The target was 3,4-dihydroxy-2-butanone-4-phosphate synthase from Pseudonocardiaceae.

Target sequence: MVASPVTWAVPVIDLAPQAGAAVLALGRPEPVVLIDSQADLAALVLAAGAAEPSTVAVLVRHTSGFLCAAMPPQVPDRLRIPVSPARDLRPRDIEFGISVDAVGTGTGISAAARATTFRRLADPAAVPGDFTRPGHVITVRVLTAHLPPVTLPGAAVALVRATGGEPVAAYGHLVSERDPTGLAGAREAREFARREGLTAVSTAELVERGPSLAAAVRP

Starting minibinder sequence: SEIEELIEKLKEAIESKKKKDIQFALYQLIFHMLDNGDEDEEFESVYEFIRENGVEKELEDYLS

Predicted structure:
């Protein structure tokens, strides 16, 4: 029998050793600073299944407040979350969906409400009726979630998958503190991570040539 | 409205010809519309404006 890809069973097997600190941080849980040096952008990332009001509040404080849930397309398909009208603006590798709120979260916008929405999206028992549409979490389909990541949403999903949990990543783009009318670039994001005591990793560091440390110690 | 305000900021950014300003104004506008679940008709109007002003490429960098 051909085994399924081991994306959920073997953390960090598809990622370089430098990703190990980021995978551990997501499991505590903590936000991780994920940097795309080529695009000169950064995101704060959480494992959606472990989202808490306090960790989502960090995302709300340091991003523009547009929070996304990146996931393989199988998740929003199962939950009947349709593709957003903005689909014509997407790159080939990702597809925006309609935003959602988990049912029972009041207005849906608070850090606590969005943490519940993130956890519900990552709940394999969740059903379409568990969400209202639209909401305050933008859904993002990572069409190439089975391949090594090349985008910020793809890299976020790969990190979360490596934790062994459901591959739903909460993220938002880091806003510049030096220019509040812009997003932080790679250099500013590394400074932010150092100052806040958060783990930083770049998308390039996730895609490496050898087996991960975790894979090396398993038979 | 917030959409009207964001469109005016995008127009100003386009006039400035500064790539980073255009990218941020596009990010704010598109993600605001994504967050609000705006209708196909509103998105099509915004897409047409983006195409008419030749700023599709500035948006692509933010969405990848």
């Amino acid at each position: 029998m051909v085994a399924s890809p081991v994306t959920w069973a073997v953390p960090v097997i598809d990622l370089a050793p430098q990703a190990g600190a980021a995978v551990l941080a997501l499991g505590r849980p903590e936000p991780v600073v994920l940097i795309d040096s080529q695009a000169d952008l950064a995101a704060l990332v959480l494992a959606a299944g472990a989202a808490e009001p306090s960790t989502v509040a960090v995302l709300v404080r340091h991003t523009s407040g547009f929070l996304c849930a990146a996931m393989p397309p199988q998740v929003p398909d199962r939950l009947r979350i349709p593709v957003s009208p903005a689909r014509d603006l997407r790159p080939r590798d990702i597809e925006f969906g309609i935003s959602v709120d988990a049912v029972g979260t009041g207005t849906g916008i608070s850090a606590a409400a969005r943490a519940t929405t993130f956890r519900r999206l990552a709940d394999p028992a969740a059903v379409p009726g568990d969400f209202t549409r639209p909401g305050h979490v933008i859904t993002v389909r990572v069409l190439t979630a089975h391949l090594p990541p090349v985008t910020l949403p793809g890299a976020a999903v790969a990190l979360v998958r490596a934790t062994g949990g459901e591959p739903v990543a909460a993220y938002g783009h880091l806003v510049s503190e030096r220019d509040p009318t812009g997003l932080a670039g790679a250099r500013e994001a590394r400074e932010f991570a150092r100052r806040e005591g958060l783990t930083a990793v770049s998308t390039a560091e996730l895609v490496e040539r050898g087996p991960s440390l975790a894979a090396a110690v398993r038979p | 409205s917030e959409i009207e305000e964001l469109i005016e900021k995008l127009k100003e950014a386009i006039e400035s010809k500064k790539k980073k300003d255009i990218q941020f104004a596009l990010y704010q506008l598109i993600f605001h519309m994504l967050d609000n679940g705006d209708e196909d008709e509103e998105f099509e109007s915004v897409y047409e404006f983006i195409r008419e002003n030749g700023v599709e490429k500035e948006l692509e960098d933010y969405l990848s």

Every structure here was predicted, and every shift in binding came from a computer model's assessment of those interfaces, with nothing measured.

## Design 1: L59S

We begin in the binder's fourth helix, where L59S reduced predicted binding. The leucine had only grazed the target's L89, yet with serine the binder could not be placed reliably. So light a contact hardly explained the result, although serine's low preference for helices may have mattered. The starting design remained the incumbent, the best so far.

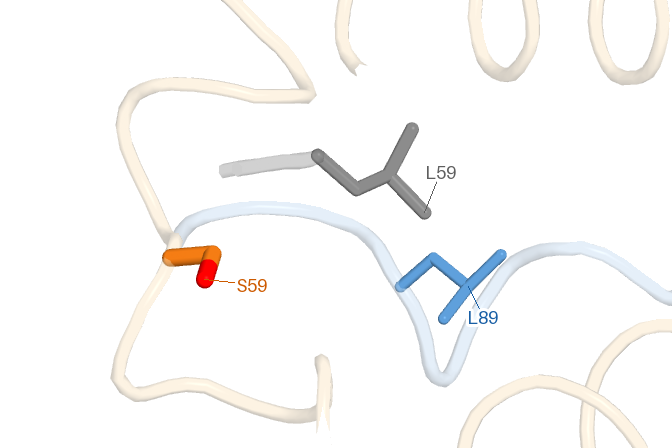
L59S laid onto the earlier design's pose near target L89, with the old side chain gray, the new one orange and the target blue. Throughout, dashed lines are the polar contacts of just the one model drawn; the text counts only contacts that most of the models share.

## Design 2: D21R

With D21R, in the second helix, predicted affinity increased. The aspartate had made no consistent contact, whereas arginine formed a salt bridge with the target's D179 and a hydrogen bond to its T181. Replacing a negative charge with a long, positive side chain plausibly suited this acidic spot on the target loop. This design became the incumbent.

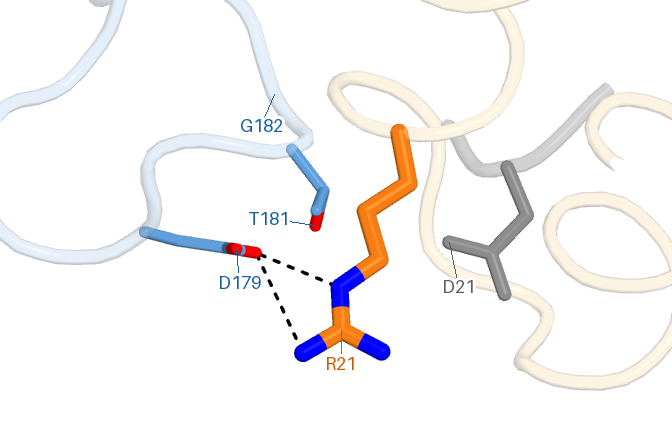
D21R with target residues D179, T181 and G182.

## Design 3: Q28H

Two turns along that helix, Q28H left predicted binding essentially unchanged. Glutamine had brushed the target's S64 and F66. Histidine settled against F66, as did the binder's neighboring Y27, but the added contact brought no clear benefit, and the change was not kept.

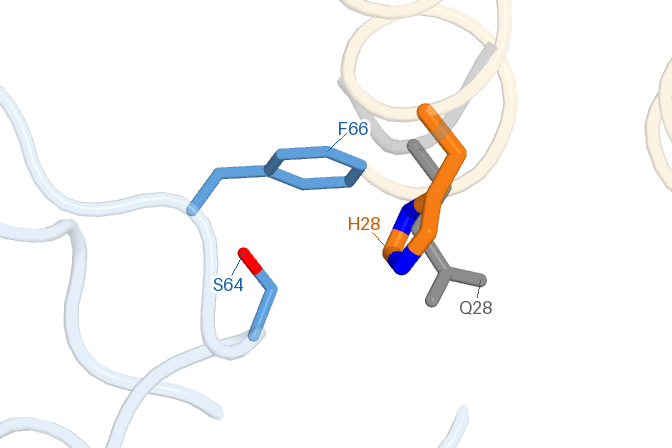
Q28H beside target residues S64 and F66.

## Design 4: K20M and Y27V

Together, K20M and Y27V made predicted binding far weaker. In the incumbent's second helix, K20 formed a salt bridge with the target's D40 and hydrogen-bonded to the backbones of D40 and L183. The binder's Y27 lay against target S64 and H173 and hydrogen-bonded to the backbone of F66.

The variant had no dependable pose. Methionine lacks lysine's charge, and valine lacks tyrosine's reach and hydroxyl, so either change could have been costly. Both were dropped.

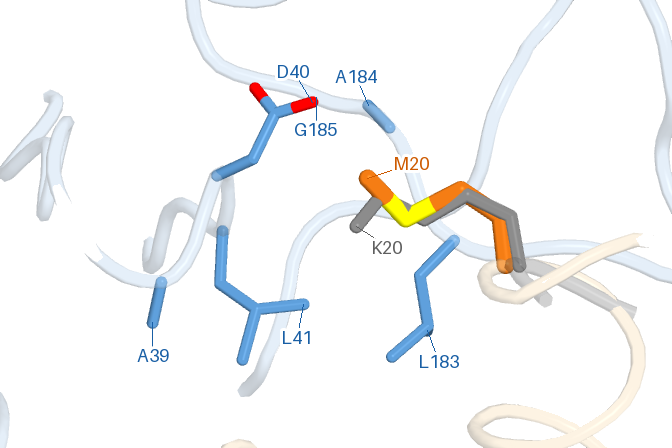
K20M with target residues including D40, L41 and L183.

## Design 5: R51Y and Y62F

Predicted affinity stayed about level when R51Y was paired with Y62F. Position 51, in the third helix, had no lasting contact with the target before or after. In the fourth helix, Y62 had rested on the target's H173, and phenylalanine also reached target L41 and L183. Again, a broader set of contacts did not amount to an improvement, and the incumbent stayed.

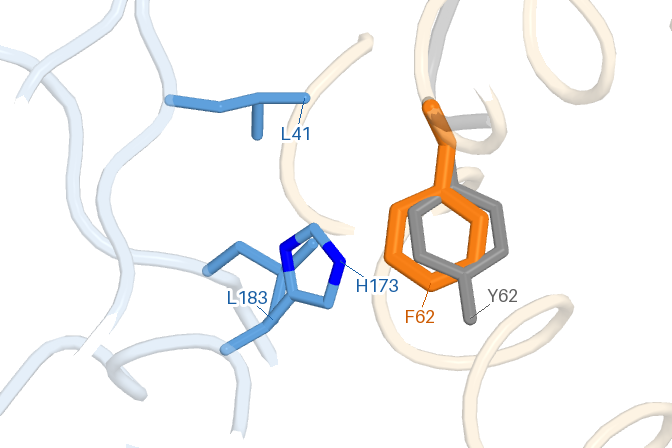
Y62F among target residues L41, H173 and L183.

## Design 6: F31I

The calculation disfavored F31I. From the second helix, F31 reached into a hydrophobic patch formed by the target's F66, C68, F96 and I138. Isoleucine held on to F66 and I138 but lost C68 and F96. Hydrophobic character alone was apparently not enough here without the ring's length and breadth, and phenylalanine was retained.

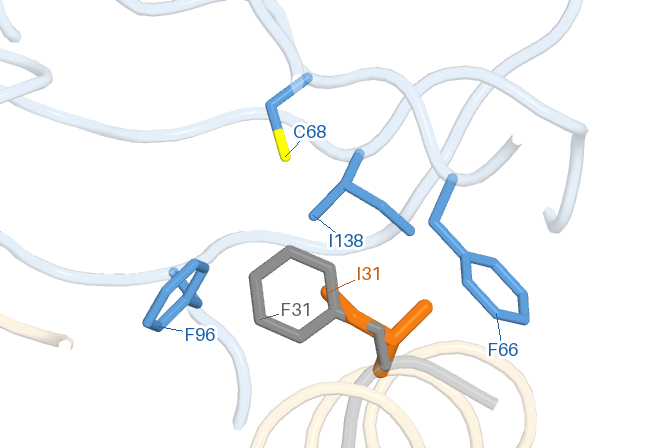
F31I with target residues F66, C68, F96 and I138.

## Design 7: F31D

At the same position, F31D decreased predicted affinity. Like isoleucine, aspartate met the target's F66 and I138 while missing C68 and F96, and a new contact between binder Y62 and target F96 did not make up the difference. Placing a charge among nonpolar groups is generally costly, but the simplest explanation for both variants was the missing ring. The incumbent held.

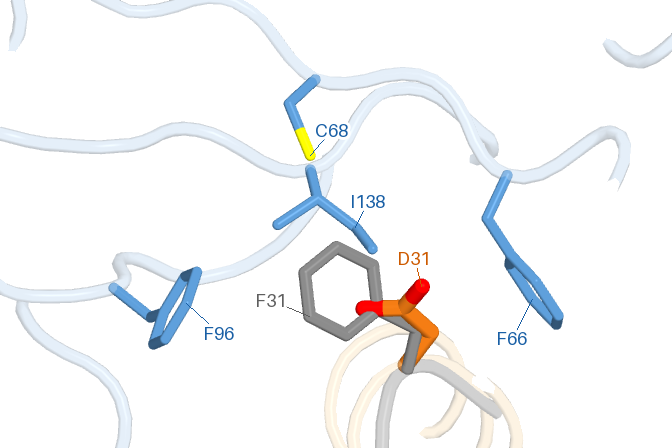
F31D with target residues F66, C68, F96 and I138.

## Design 8: F24W

Next came F24W, in the second helix, and predicted binding was weaker. Tryptophan touched the same target residues as phenylalanine: S64, V175, T181, G182 and L183. The visible difference lay a turn away, where binder Y27 lost contact with target H173. The larger ring may have nudged its neighbors out of position, and it was not adopted.

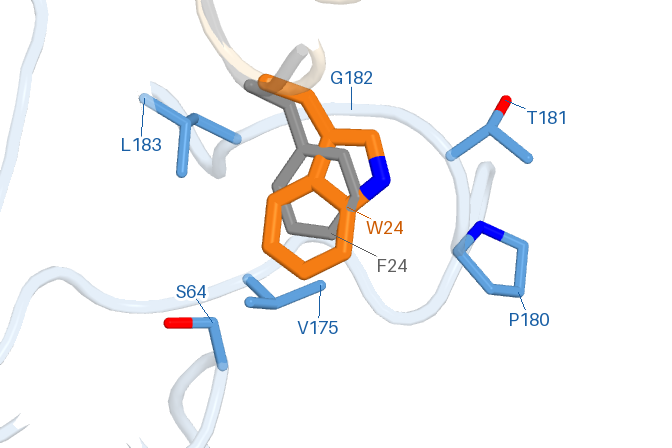
F24W with target residues including S64, V175, T181, G182 and L183.

## Design 9: D35A and D40E

Predicted binding improved with the binder changes D35A and D40E. In the second helix, alanine kept the aspartate's contact with target F66, and a backbone hydrogen bond to target S99 appeared. Nearby, the binder's Y27 met target F66, its Q28 hydrogen-bonded to target S64, and its L34 reached target I138. In the third helix, E40 stayed against target P85 but lacked the aspartate's salt bridge to R87.

Removing a charge beside the hydrophobic patch was a plausible reason for the gain, but neither change was tested alone. Both passed into the new incumbent.

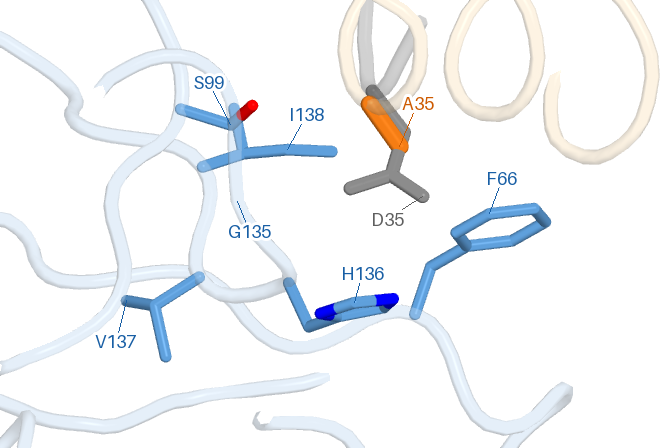
D35A with target residues including F66, S99 and I138.

## Design 10: F24I

Back at position 24, F24I was disfavored by the calculation. Isoleucine still touched the target's V175, T181, G182 and L183, and added S64. However, binder Y27 lost both its packing and its hydrogen bond with target F66, and binder Q28 lost its bond to target S64. Since larger and smaller replacements had each disturbed Y27, phenylalanine's shape probably helped seat this part of the helix. F24 stayed.

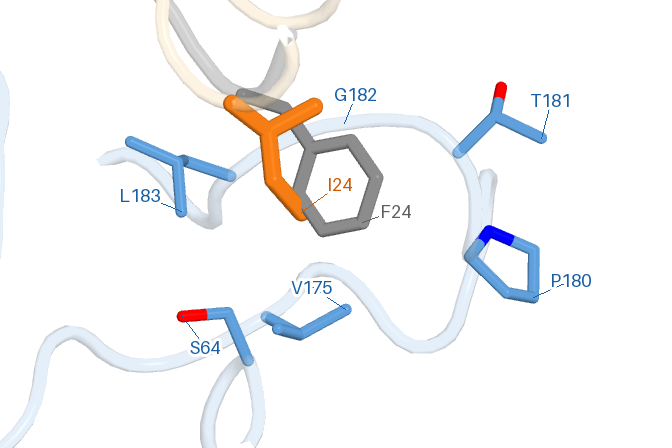
F24I with target residues including S64, V175, T181, G182 and L183.

## Design 11: K20R and F31V

Combining K20R with F31V sharply decreased predicted affinity. Arginine preserved the salt bridge to the target's D40 and the backbone hydrogen bond with L183, but no longer nestled against D40, L41 or A184. Valine at 31 lost target C68 and F96, just as the earlier replacements had. That made F31V a likely contributor, though the share due to K20R remained unknown. Neither was carried forward.

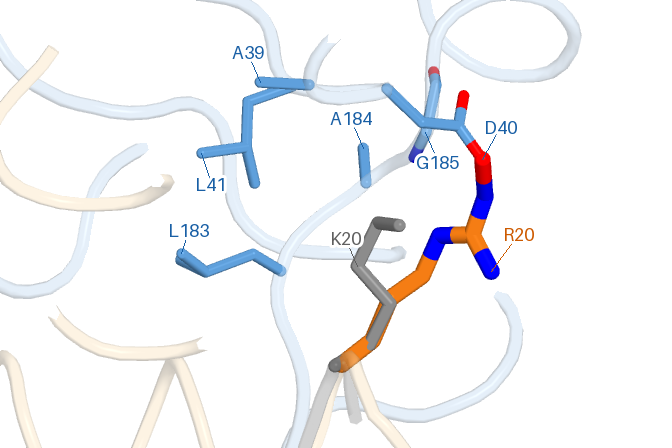
K20R with target residues including D40, L41, L183 and G185.

## Design 12: F24V and L63V

The pair F24V and L63V greatly reduced predicted binding. Valine at 24 fell short of the target's V175. Valine at 63, in the fourth helix, kept target F96 but lost L89 and P91. Elsewhere, hydrogen bonds from binder K20 to target L183 and from binder Q28 to target S64 disappeared. Shortening hydrophobic side chains on separate helices seemed to loosen the wider interface, and the design was set aside.

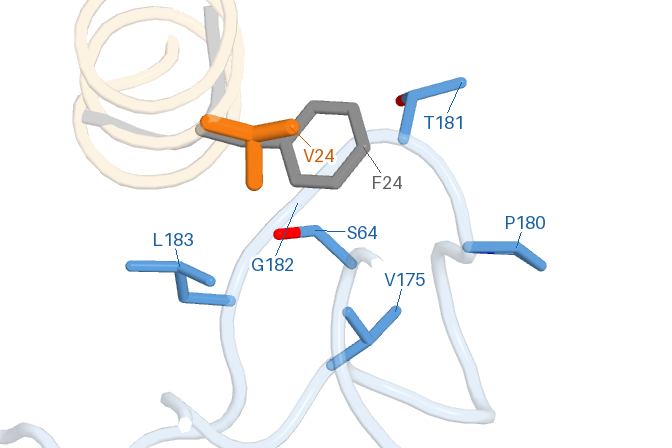
F24V with target residues including V175, T181, G182 and L183.

## Design 13: Y62V

With Y62V, predicted binding became far stronger. Valine kept the backbone hydrogen bond to the target's H173 while giving up tyrosine's packing against it. The gains appeared elsewhere, as binder Q23, H32 and D61 met target L41, F66 and A39, respectively.

Perhaps a smaller side chain let the binder settle more closely, which would fit the lack of improvement in the design that kept a ring here through Y62F. This design took over as the incumbent.

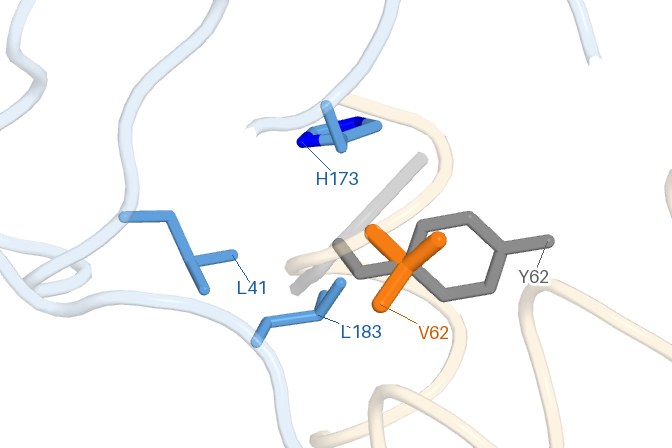
Y62V among target residues L41, H173 and L183.

## Design 14: L59K

L59K made no appreciable difference to predicted affinity. In this incumbent the leucine had no persistent target contact, and lysine only skimmed the target's D88 without forming a salt bridge. Lysine suits helices better than serine does, which might explain the contrast with L59S, although the two were tried on different incumbents. Leucine was kept.

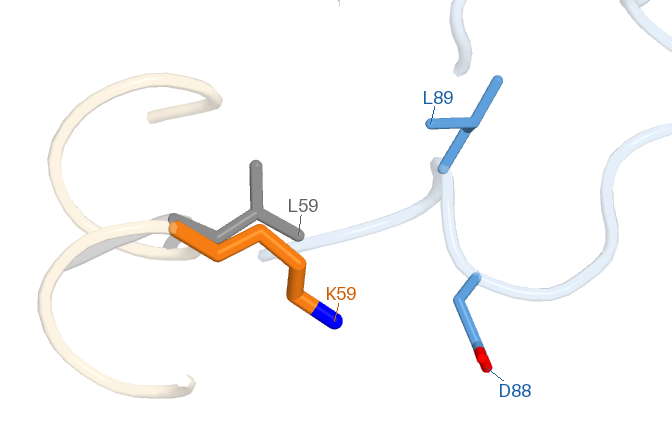
L59K near target residues D88 and L89.

## Design 15: D61L and L63G

Near the binder's C-terminus, D61L and L63G together weakened predicted binding. Leucine at 61 touched the target's A39, as aspartate had. L63 had fitted against target L89, P91 and F96, whereas glycine made only glancing contact with I94 and F96. The binder's Q23 and H32 also lost their contacts. Removing the side chain at 63 looked the likelier cause, but this design could not separate the changes, and both were discarded.

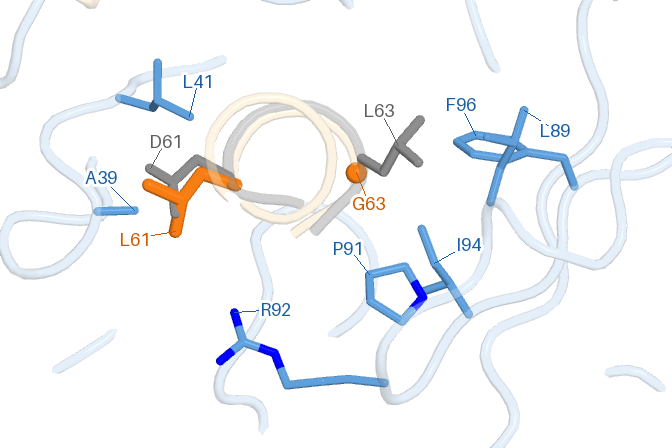
D61L and L63G with target residues including A39, L89, P91, I94 and F96.

## Design 16: R21Q

After R21Q, predicted binding was about the same. Glutamine replaced the salt bridge to the target's D179 with a hydrogen bond and still bonded to T181. This suggested that the earlier gain from D21R had not required a positive charge: removing the aspartate, or supplying a donor long enough to reach the loop, may have sufficed. The incumbent kept its arginine.

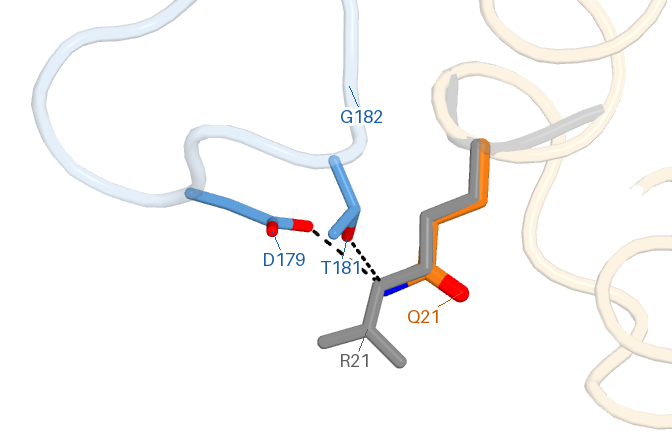
R21Q with target residues D179, T181 and G182.

## Design 17: L63I

The calculation neither favored nor disfavored L63I. Isoleucine covered the same target residues as leucine, L89, P91 and F96, with small contact shifts elsewhere. Set beside the valine and glycine designs, each of which carried a second change, this suggested that hydrophobic bulk mattered more here than exact branching. The incumbent was unchanged.

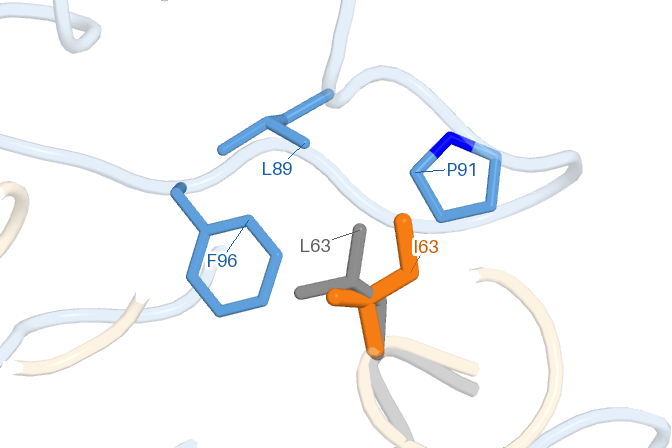
L63I against target residues L89, P91 and F96.

## The resulting binder

The best overall was design 13, which carried D21R, D35A, D40E and Y62V and had far stronger predicted binding than the start, with a confidently modelled interface.

Final sequence: SEIEELIEKLKEAIESKKKKRIQFALYQLIFHMLANGDEEEEFESVYEFIRENGVEKELEDVLS

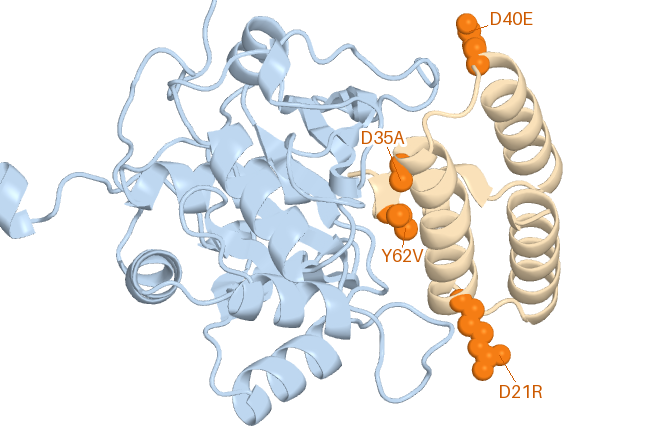
The whole final complex, with the target pale blue, the binder pale orange and the side chains that differ from the start as orange spheres.

So what did this target want from a binder? The predictions favored an interface carried mainly by the second helix, with phenylalanine at 31 spanning the target's F66, C68, F96 and I138, and phenylalanine at 24 against its loop around V175 to L183. They also favored keeping K20, paired with target D40, and Y27, bonded to the target's backbone, although these were only altered alongside other changes.

Around that core, the calculation preferred a long hydrogen-bond donor at binder position 21, either arginine or glutamine, and alanine at 35 together with glutamate at 40. On the fourth helix, it preferred a compact valine at 62 and accepted leucine or isoleucine at 63, facing target L89, P91 and F96.

The choices it disfavored in the binder were aspartate at 21, smaller side chains at 31, either more or less bulk at 24, serine at 59, tyrosine at 62 and, less certainly, a shortened side chain at 63.